# Nanobody edits against a Lolium small ubiquitin-related modifier

Target, the small ubiquitin-related modifier from Lolium: MSGVTSGGGGGDGRMNVKVKGQDGEEVFFRVKGSTRLKKLMNAYCDHKSMRANSFVFLFDGHRINGEQTPGELEMEEGDTIAAMLPQTGG

Starting nanobody, numbered sequentially along the chain: QVQLVESGGGLVQPGGSLRLSCAASGFTASSTNNGWFRQDPGKEREFVAALWPDGDLEAYADSVKGRFTISRDNAKNTLYLQMNNPKPEDTAVYYCAREKVRSGSYLLNGPLYWGQGTQVTVSS

A model of the two together, with the target as the first chain:
Amino acid sequence: MSGVTSGGGGGDGRMNVKVKGQDGEEVFFRVKGSTRLKKLMNAYCDHKSMRANSFVFLFDGHRINGEQTPGELEMEEGDTIAAMLPQTGG
Amino acid sequence: QVQLVESGGGLVQPGGSLRLSCAASGFTASSTNNGWFRQDPGKEREFVAALWPDGDLEAYADSVKGRFTISRDNAKNTLYLQMNNPKPEDTAVYYCAREKVRSGSYLLNGPLYWGQGTQVTVSS
Repeated sequence: MSGVTSGGGGGDGRMNVKVKGQDGEEVFFRVKGSTRLKKLMNAYCDHKSMRANSFVFLFDGHRINGEQTPGELEMEEGDTIAAMLPQTGG
Repeated sequence: QVQLVESGGGLVQPGGSLRLSCAASGFTASSTNNGWFRQDPGKEREFVAALWPDGDLEAYADSVKGRFTISRDNAKNTLYLQMNNPKPEDTAVYYCAREKVRSGSYLLNGPLYWGQGTQVTVSS
């Protein structure tokens, strides 16, 4: 029984991606290139005990949305998504 | 009724490896998120890893990243935690968990079924 999946680029089509918050906390994800990023984004929100859509997520300095995939963004092994709280006006 | 039974715990040396198993029974394994938590006596239970039902996303606590890997054998309805390069701070009772209700995109934050736990001790 060999159900263990080891890290490493390209083996099963998954890559390691981290989400880093403004507080410096990181959550480490392994995702397929075809996984819609909303799963990762919602999981991060849940980890921080925040409602879905509470954070703006950035990759390479650009806001990403939940319907995009790592493959579409050309993400590579070990890439970082920044999670930022939006500024509140008022 | 849902039952979760952990096995594979024990004594391991730093730098070694150990694989934990969690056999599930009771209903469809693939409809809810699964995961592993751990706890030292007197401390709060700590998230370790989670796996989505379709297997396309895994999440890990920072303290275990790059060392632990979650996986599942759907035919056997069994969840695994591969523990590579364990450290003394990984010593804990490890619990398998499964969401009681379908939560969609969320991480093990709702009501959970729990196993009885399996002790892992990492000695120097």

Nothing here was measured; all structures and effects on binding are model predictions.

Trial 1. Changing the binder's Glu58 to Asp in CDR2 and Tyr106 to Phe in CDR3 is predicted to weaken binding. Asp58 keeps the salt bridges to target Arg14 and Arg30. Residue 106 trades target Asn42 for Ala43 and gains a backbone hydrogen bond to Asp46. The pose shifts and binder Leu107 leaves Ala43, but neither edit can be singled out.

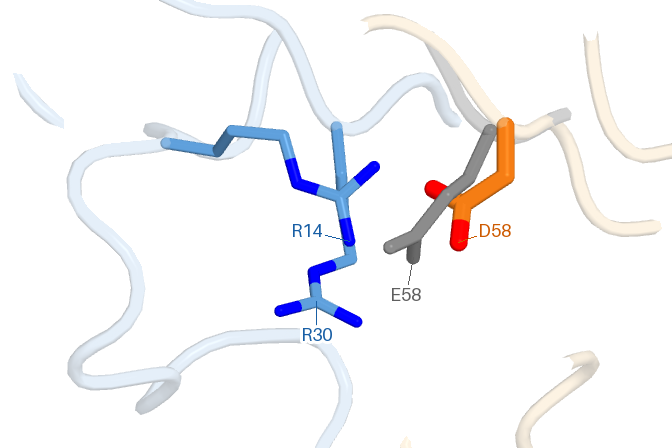
Glu58 to Asp beside target Arg14 and Arg30, with the old side chain gray, the new one orange and target residues blue. The close-ups each come from a single predicted structure, whose polar contacts are dashed; only those that persist from model to model count as bonds in the text.

Trial 2. The variant with Asp54 to Gln and Asp56 to His, both in CDR2, is expected to bind far more weakly. In the parent sequence both aspartates form salt bridges with target Lys39. The variant has no reliable pose, plausibly because it removes both charges that complement this lysine.

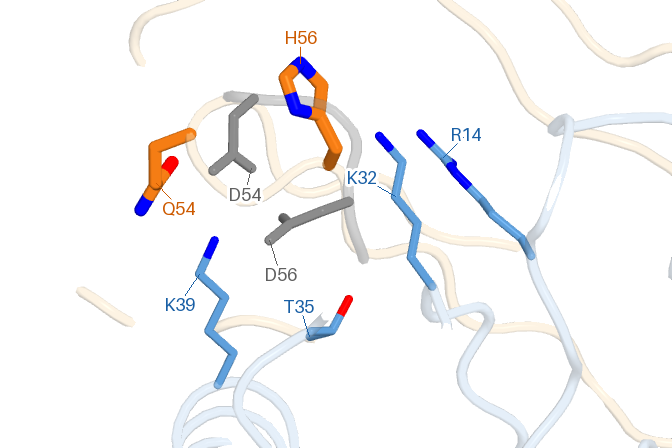
Asp54 to Gln and Asp56 to His with target Arg14, Lys32, Thr35 and Lys39.

Trial 3. Leu57 to Met in CDR2, with Gly110 to Ala in CDR3, seems to help predicted binding. Met57 retains target Phe29, Val31 and Lys39 and adds Leu40, suggesting that a longer, flexible chain fits this largely hydrophobic patch. Residue 110 has no stable contact before or after. The pose shifts, costing a few contacts, including the salt bridge from binder Glu58 to target Arg30. Both edits enter the parent sequence.

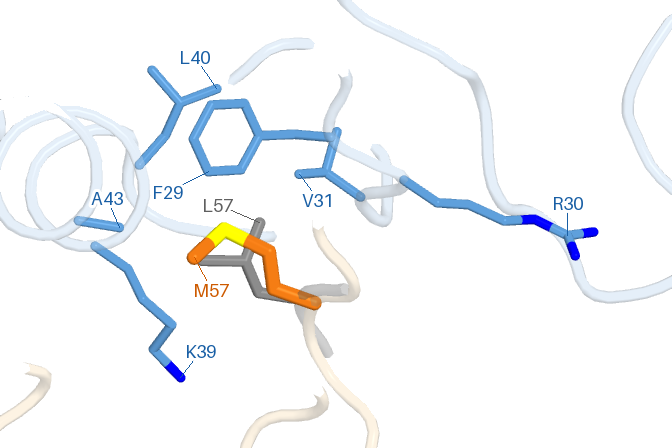
Leu57 to Met among target Phe29, Val31, Lys39 and Leu40.

Trial 4. With Arg102 to Tyr and Leu107 to Thr in CDR3, predicted binding is roughly preserved. Residue 102 makes no lasting contact in either form. Thr107 only grazes target Asp46, where leucine made a backbone hydrogen bond, so that bond appears dispensable here. The parent sequence is retained.

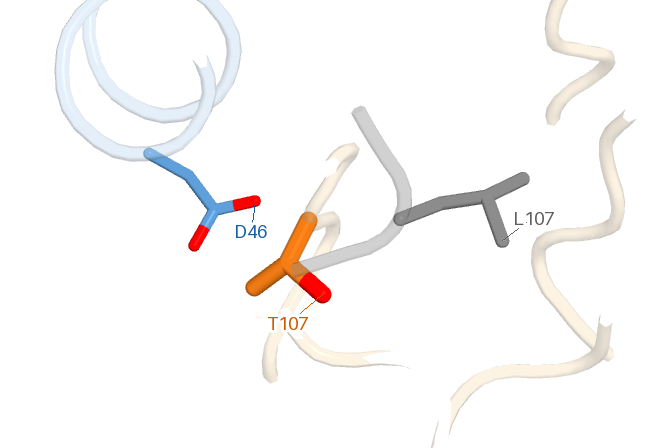
Leu107 to Thr near target Asp46.

Trial 5. Set against the parent sequence, Asp56 to Lys with Met57 to Lys is computed to bind far worse. No dependable pose emerges. The first edit likely turns a salt bridge with target Lys39 into repulsion, and the second puts a charge where methionine lay against target Phe29, Val31 and Leu40.

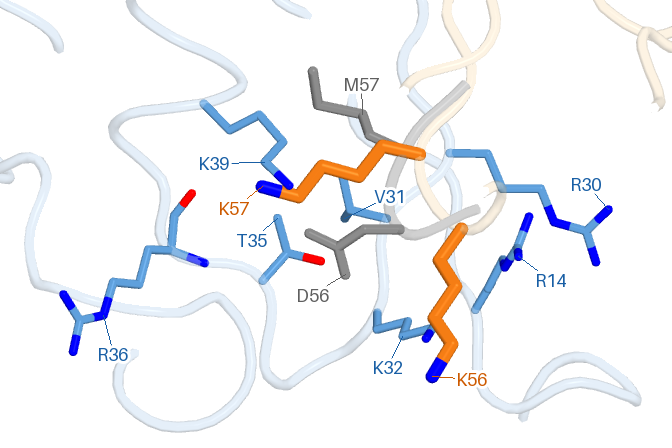
Asp56 to Lys and Met57 to Lys laid onto the earlier pose, with target Val31, Lys32 and Lys39.

Trial 6. Asp54 to Pro and Leu108 to Ser, in CDR3, are predicted to make binding worse. Asp54 no longer has a stable contact in the parent sequence, and proline just brushes target Lys39. Leu108 rests on target Ala43 and His47 and hydrogen-bonds to Asp46 through the backbone, whereas serine only skims His47. This lost packing may matter, although the pose also shifts and binder Leu107 loses its bond to Asp46.

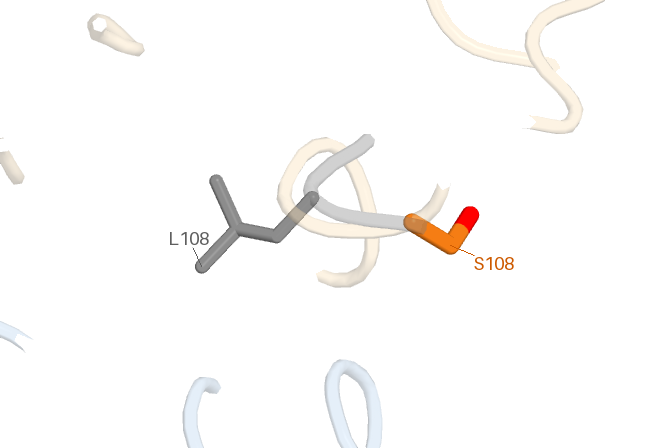
Leu108 to Ser, with the old binder laid onto the new pose and no target residue close enough to draw.

Trial 7. Overall, the variant with Glu58 to Asp and Ser105 to Arg, in CDR3, binds far more weakly in the model. Residue 58 exchanges its salt bridge with target Arg14 for one with Arg30. Arg105, like serine, scarcely reaches target Asp46, and binder Leu107 loses its backbone bond there. These modest changes do not explain the size of the drop.

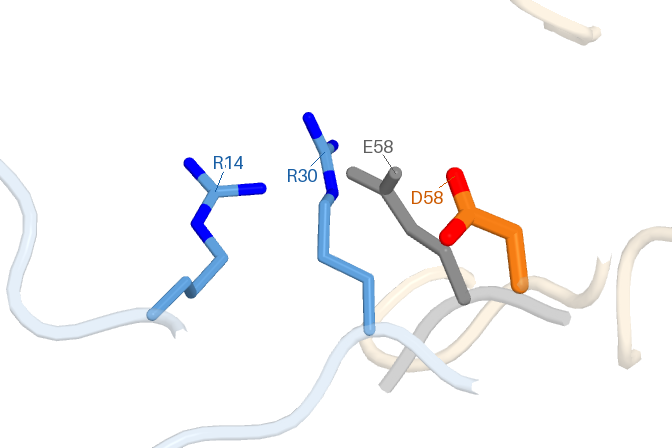
Glu58 to Asp with target Arg14 and Arg30.

Trial 8. Asp54 to Asn, with Asn109 to Asp in CDR3, appears to hurt predicted binding. Residue 109 gives up a hydrogen bond to target Ser49 and places a negative charge near target Asp46, a likely repulsion. Asn54 makes only marginal contact with target Lys32. Binder Asp56 gains a salt bridge to that lysine, while binder Trp52 comes off target Lys39.

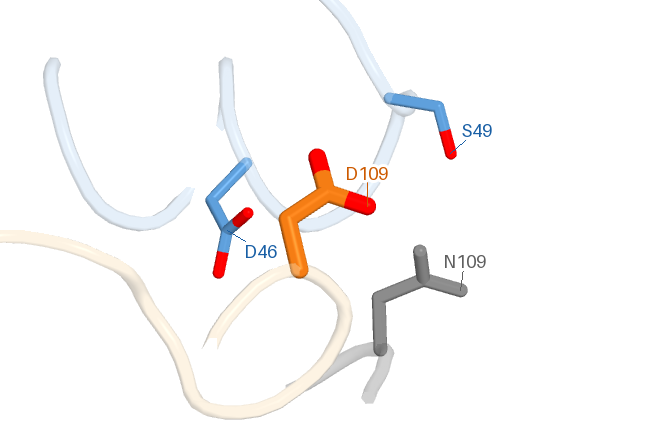
Asn109 to Asp near target Asp46 and Ser49, with the old binder laid onto the new pose.

Trial 9. With Ser105 to Thr and Asn109 to Leu, modelled binding is about unchanged. Thr105 settles against target Asn42, while Leu109 loses the bond to target Ser49 and lightly touches Asp46. That bond seems inessential, and an uncharged residue is tolerated at 109. Neither edit is kept.

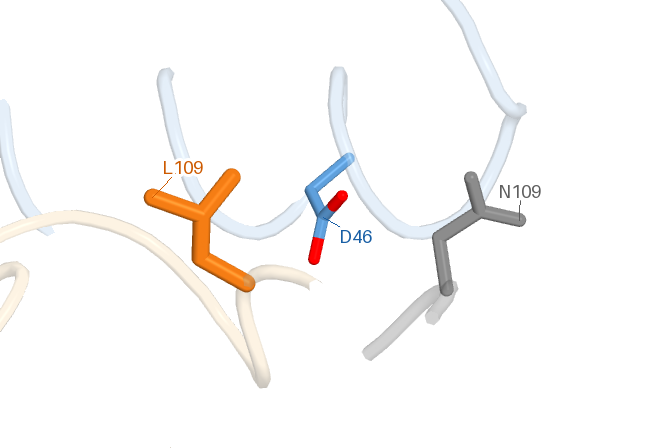
Asn109 to Leu near target Asp46, with the old binder laid onto the new pose.

Trial 10. Compared with the parent sequence, Asp56 to Glu with Glu58 to Asp is predicted to bind worse. Glu56 keeps the salt bridge to target Lys39 and adds packing there and on Thr35. Asp58 keeps its contacts with target Arg14 and Arg30, and CDR3 gains contacts with Asp46. The contacts do not account for the loss, though side-chain length may matter as well as charge.

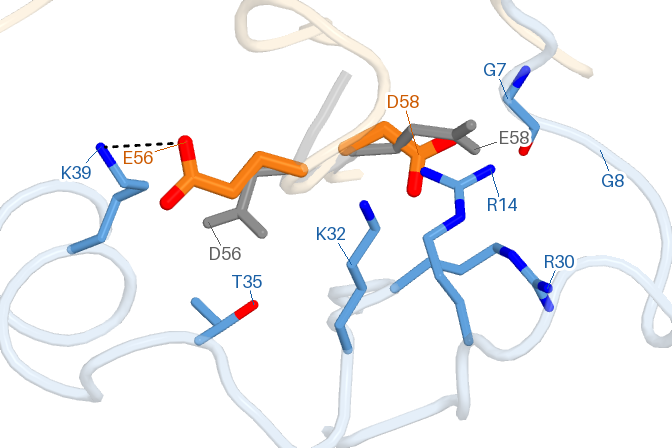
Asp56 to Glu and Glu58 to Asp with target Arg14, Arg30, Thr35 and Lys39.

Trial 11. Asp54 to Ser and Leu108 to Tyr lower the expected binding. Ser54 hardly contacts target Lys39. Tyr108 lies against target Asp46 and His47 but lacks leucine's Ala43 contact and backbone bond, so the ring may fit this helix less well. However, every variant replacing Asp54 has fared worse, so that edit could also be responsible.

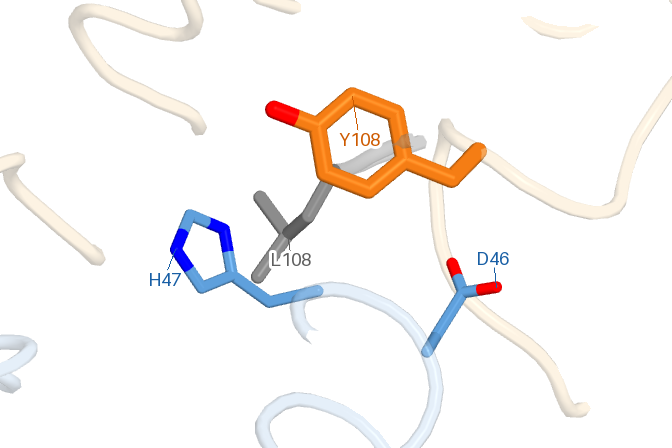
Leu108 to Tyr beside target Asp46 and His47, with the old binder laid onto the new pose.

Trial 12. The variant with Gly55 to Tyr, in CDR2, and Asn109 to Phe is predicted to bind more strongly. Gly55 offered a backbone hydrogen bond to target Arg14; tyrosine instead covers Lys39, Asn42 and Ala43 on the helix. Phe109 trades the bond to target Ser49 for slight contact with Asp46 and Met50. In the shifted pose, binder Asn33 and Trp52 hydrogen-bond to target Asp46 and Trp52 reaches Phe29, while Trp52 and Asp56 release Lys39. The new packing plausibly outweighs these losses, and both edits are carried forward.

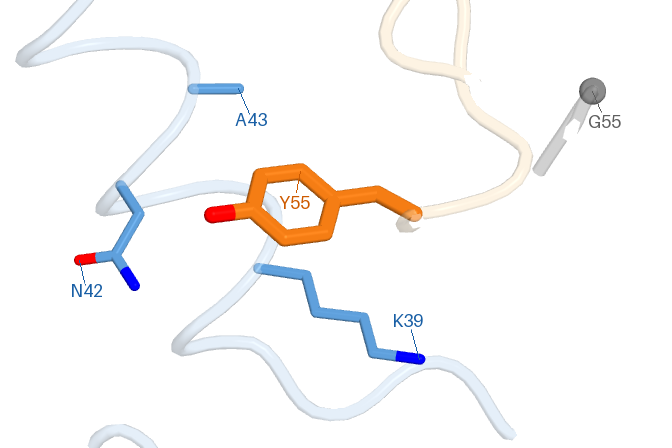
Gly55 to Tyr against target Lys39, Asn42 and Ala43, with the old binder laid onto the new pose.

Trial 13. Asp56 to Glu, with Ala59 to Lys in CDR2, seems to hurt predicted binding severely. In the parent sequence Asp56 now makes a salt bridge and a backbone bond with target Arg14, and Ala59 sits against target Phe29. The variant finds no convincing pose. A long, charged lysine may not fit beside that ring, although Glu56 also featured in an earlier loss.

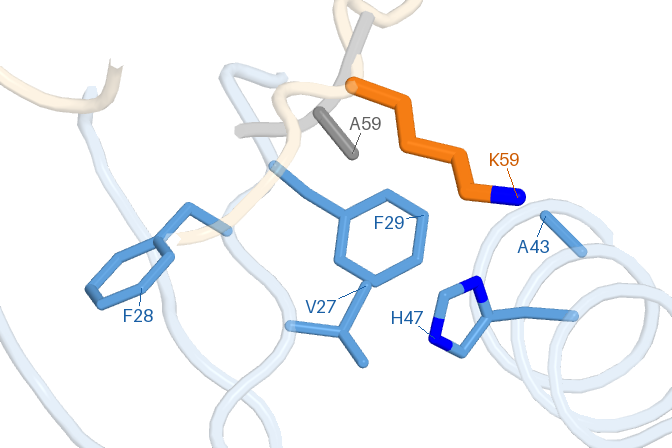
Ala59 to Lys near target Val27, Phe28 and Phe29.

Trial 14. With Met57 to Trp and Glu58 to Phe, predicted binding is greatly diminished. Met57 had nestled against target Phe29, Lys39 and Leu40, and Glu58 had paired its backbone with target Arg30. The variant cannot be placed reliably. Tryptophan may be too bulky for the patch, and phenylalanine removes an acid from beside the target's arginines.

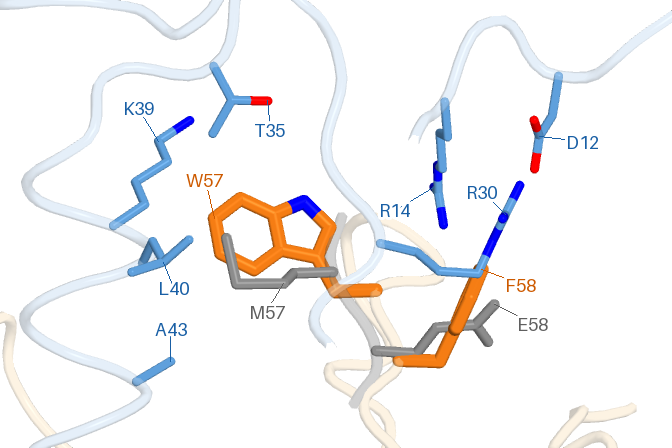
Met57 to Trp and Glu58 to Phe laid onto the earlier pose, with target Arg14, Arg30, Lys39 and Leu40.

Trial 15. Relative to the parent sequence, Tyr55 to Met with Glu58 to Asp is computed to bind far worse. Met55 keeps target Lys39 but loses Asn42 and Ala43, and binder Asn33 and Trp52 lose their bonds to target Asp46. Asp58 gains a salt bridge with target Arg14. The tyrosine ring may hold the binder against the helix, but every variant containing Asp58 has also lost ground.

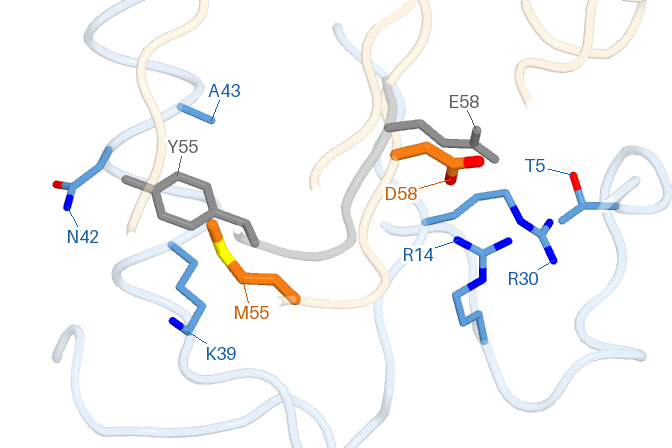
Tyr55 to Met and Glu58 to Asp with target Arg14, Arg30, Lys39, Asn42 and Ala43.

Trial 16. Arg102 to Tyr and Leu107 to Thr, applied to the current parent sequence, are predicted to improve binding. Neither position has a stable target contact before or after, so the contacts leave the gain unexplained. The same pair was neutral in trial 4, suggesting that its effect depends on the surrounding sequence or pose. Both edits are kept.

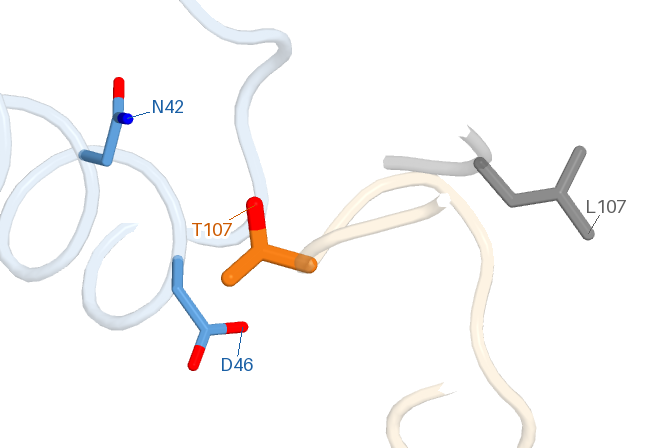
Leu107 to Thr with target Asn42 and Asp46, and the old binder laid onto the new pose.

Trial 17. On balance, the variant with Leu108 to Pro and Phe109 to Gly binds much like the parent sequence in the model. Both positions lose contact with target Arg51, which leucine grazed and phenylalanine leaned on. Binder Trp52 gains packing on target Asp46, and Met57 on Ala43. This part of CDR3 appears to contribute little in the present pose, and the edits are not kept.

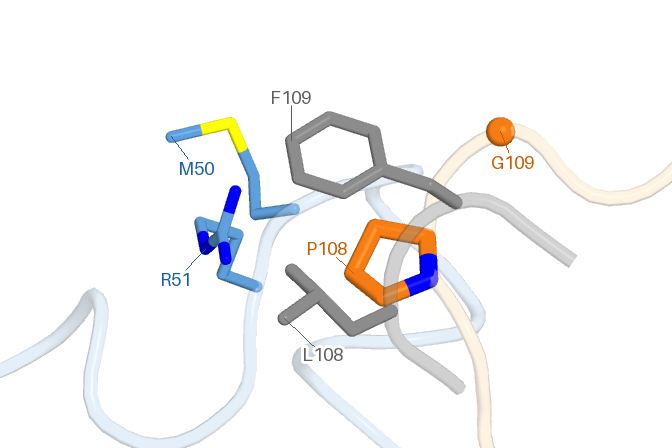
Leu108 to Pro and Phe109 to Gly near target Met50 and Arg51.

The best design is that of trial 16, carrying Gly55 to Tyr, Leu57 to Met, Arg102 to Tyr, Leu107 to Thr, Asn109 to Phe and Gly110 to Ala. It is predicted to bind far better than the starting nanobody, with a confidently modelled interface.

Final sequence: QVQLVESGGGLVQPGGSLRLSCAASGFTASSTNNGWFRQDPGKEREFVAALWPDYDMEAYADSVKGRFTISRDNAKNTLYLQMNNPKPEDTAVYYCAREKVYSGSYTLFAPLYWGQGTQVTVSS

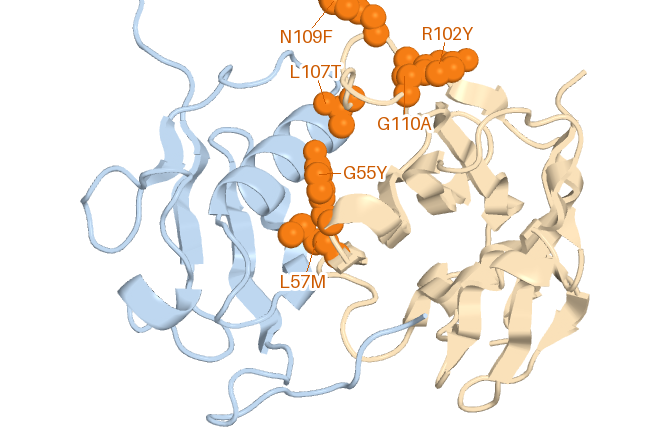
The final complex, with the target pale blue, the binder pale orange and side chains that differ from the start as orange spheres.

The predictions favor an interface carried by CDR2 and the adjoining framework, though paired edits make each single-position preference an inference. Against the target's strand, binder Glu58 and Tyr60 make backbone hydrogen bonds to Arg30 and Phe28, and a small Ala59 rests on Phe29. A flexible, hydrophobic Met57 suits the patch of target Phe29, Val31 and Leu40. Aromatic residues cover the target's helix, with Tyr55 on Lys39, Asn42 and Ala43, and Trp52 on Ala43 and His47 while hydrogen-bonding to Asp46. The basic rim at target Arg14 and Lys32 favors acids of the original lengths, Asp56 and Glu58.

The predictions disfavor positive charge at binder positions 56, 57 and 59, bulky rings at 57 and 58, and an acid at 109 near target Asp46. Asp54 is also best retained, despite its lack of a lasting contact. CDR3 is more tolerant in the final pose, and its contacts with target Arg51 appear optional.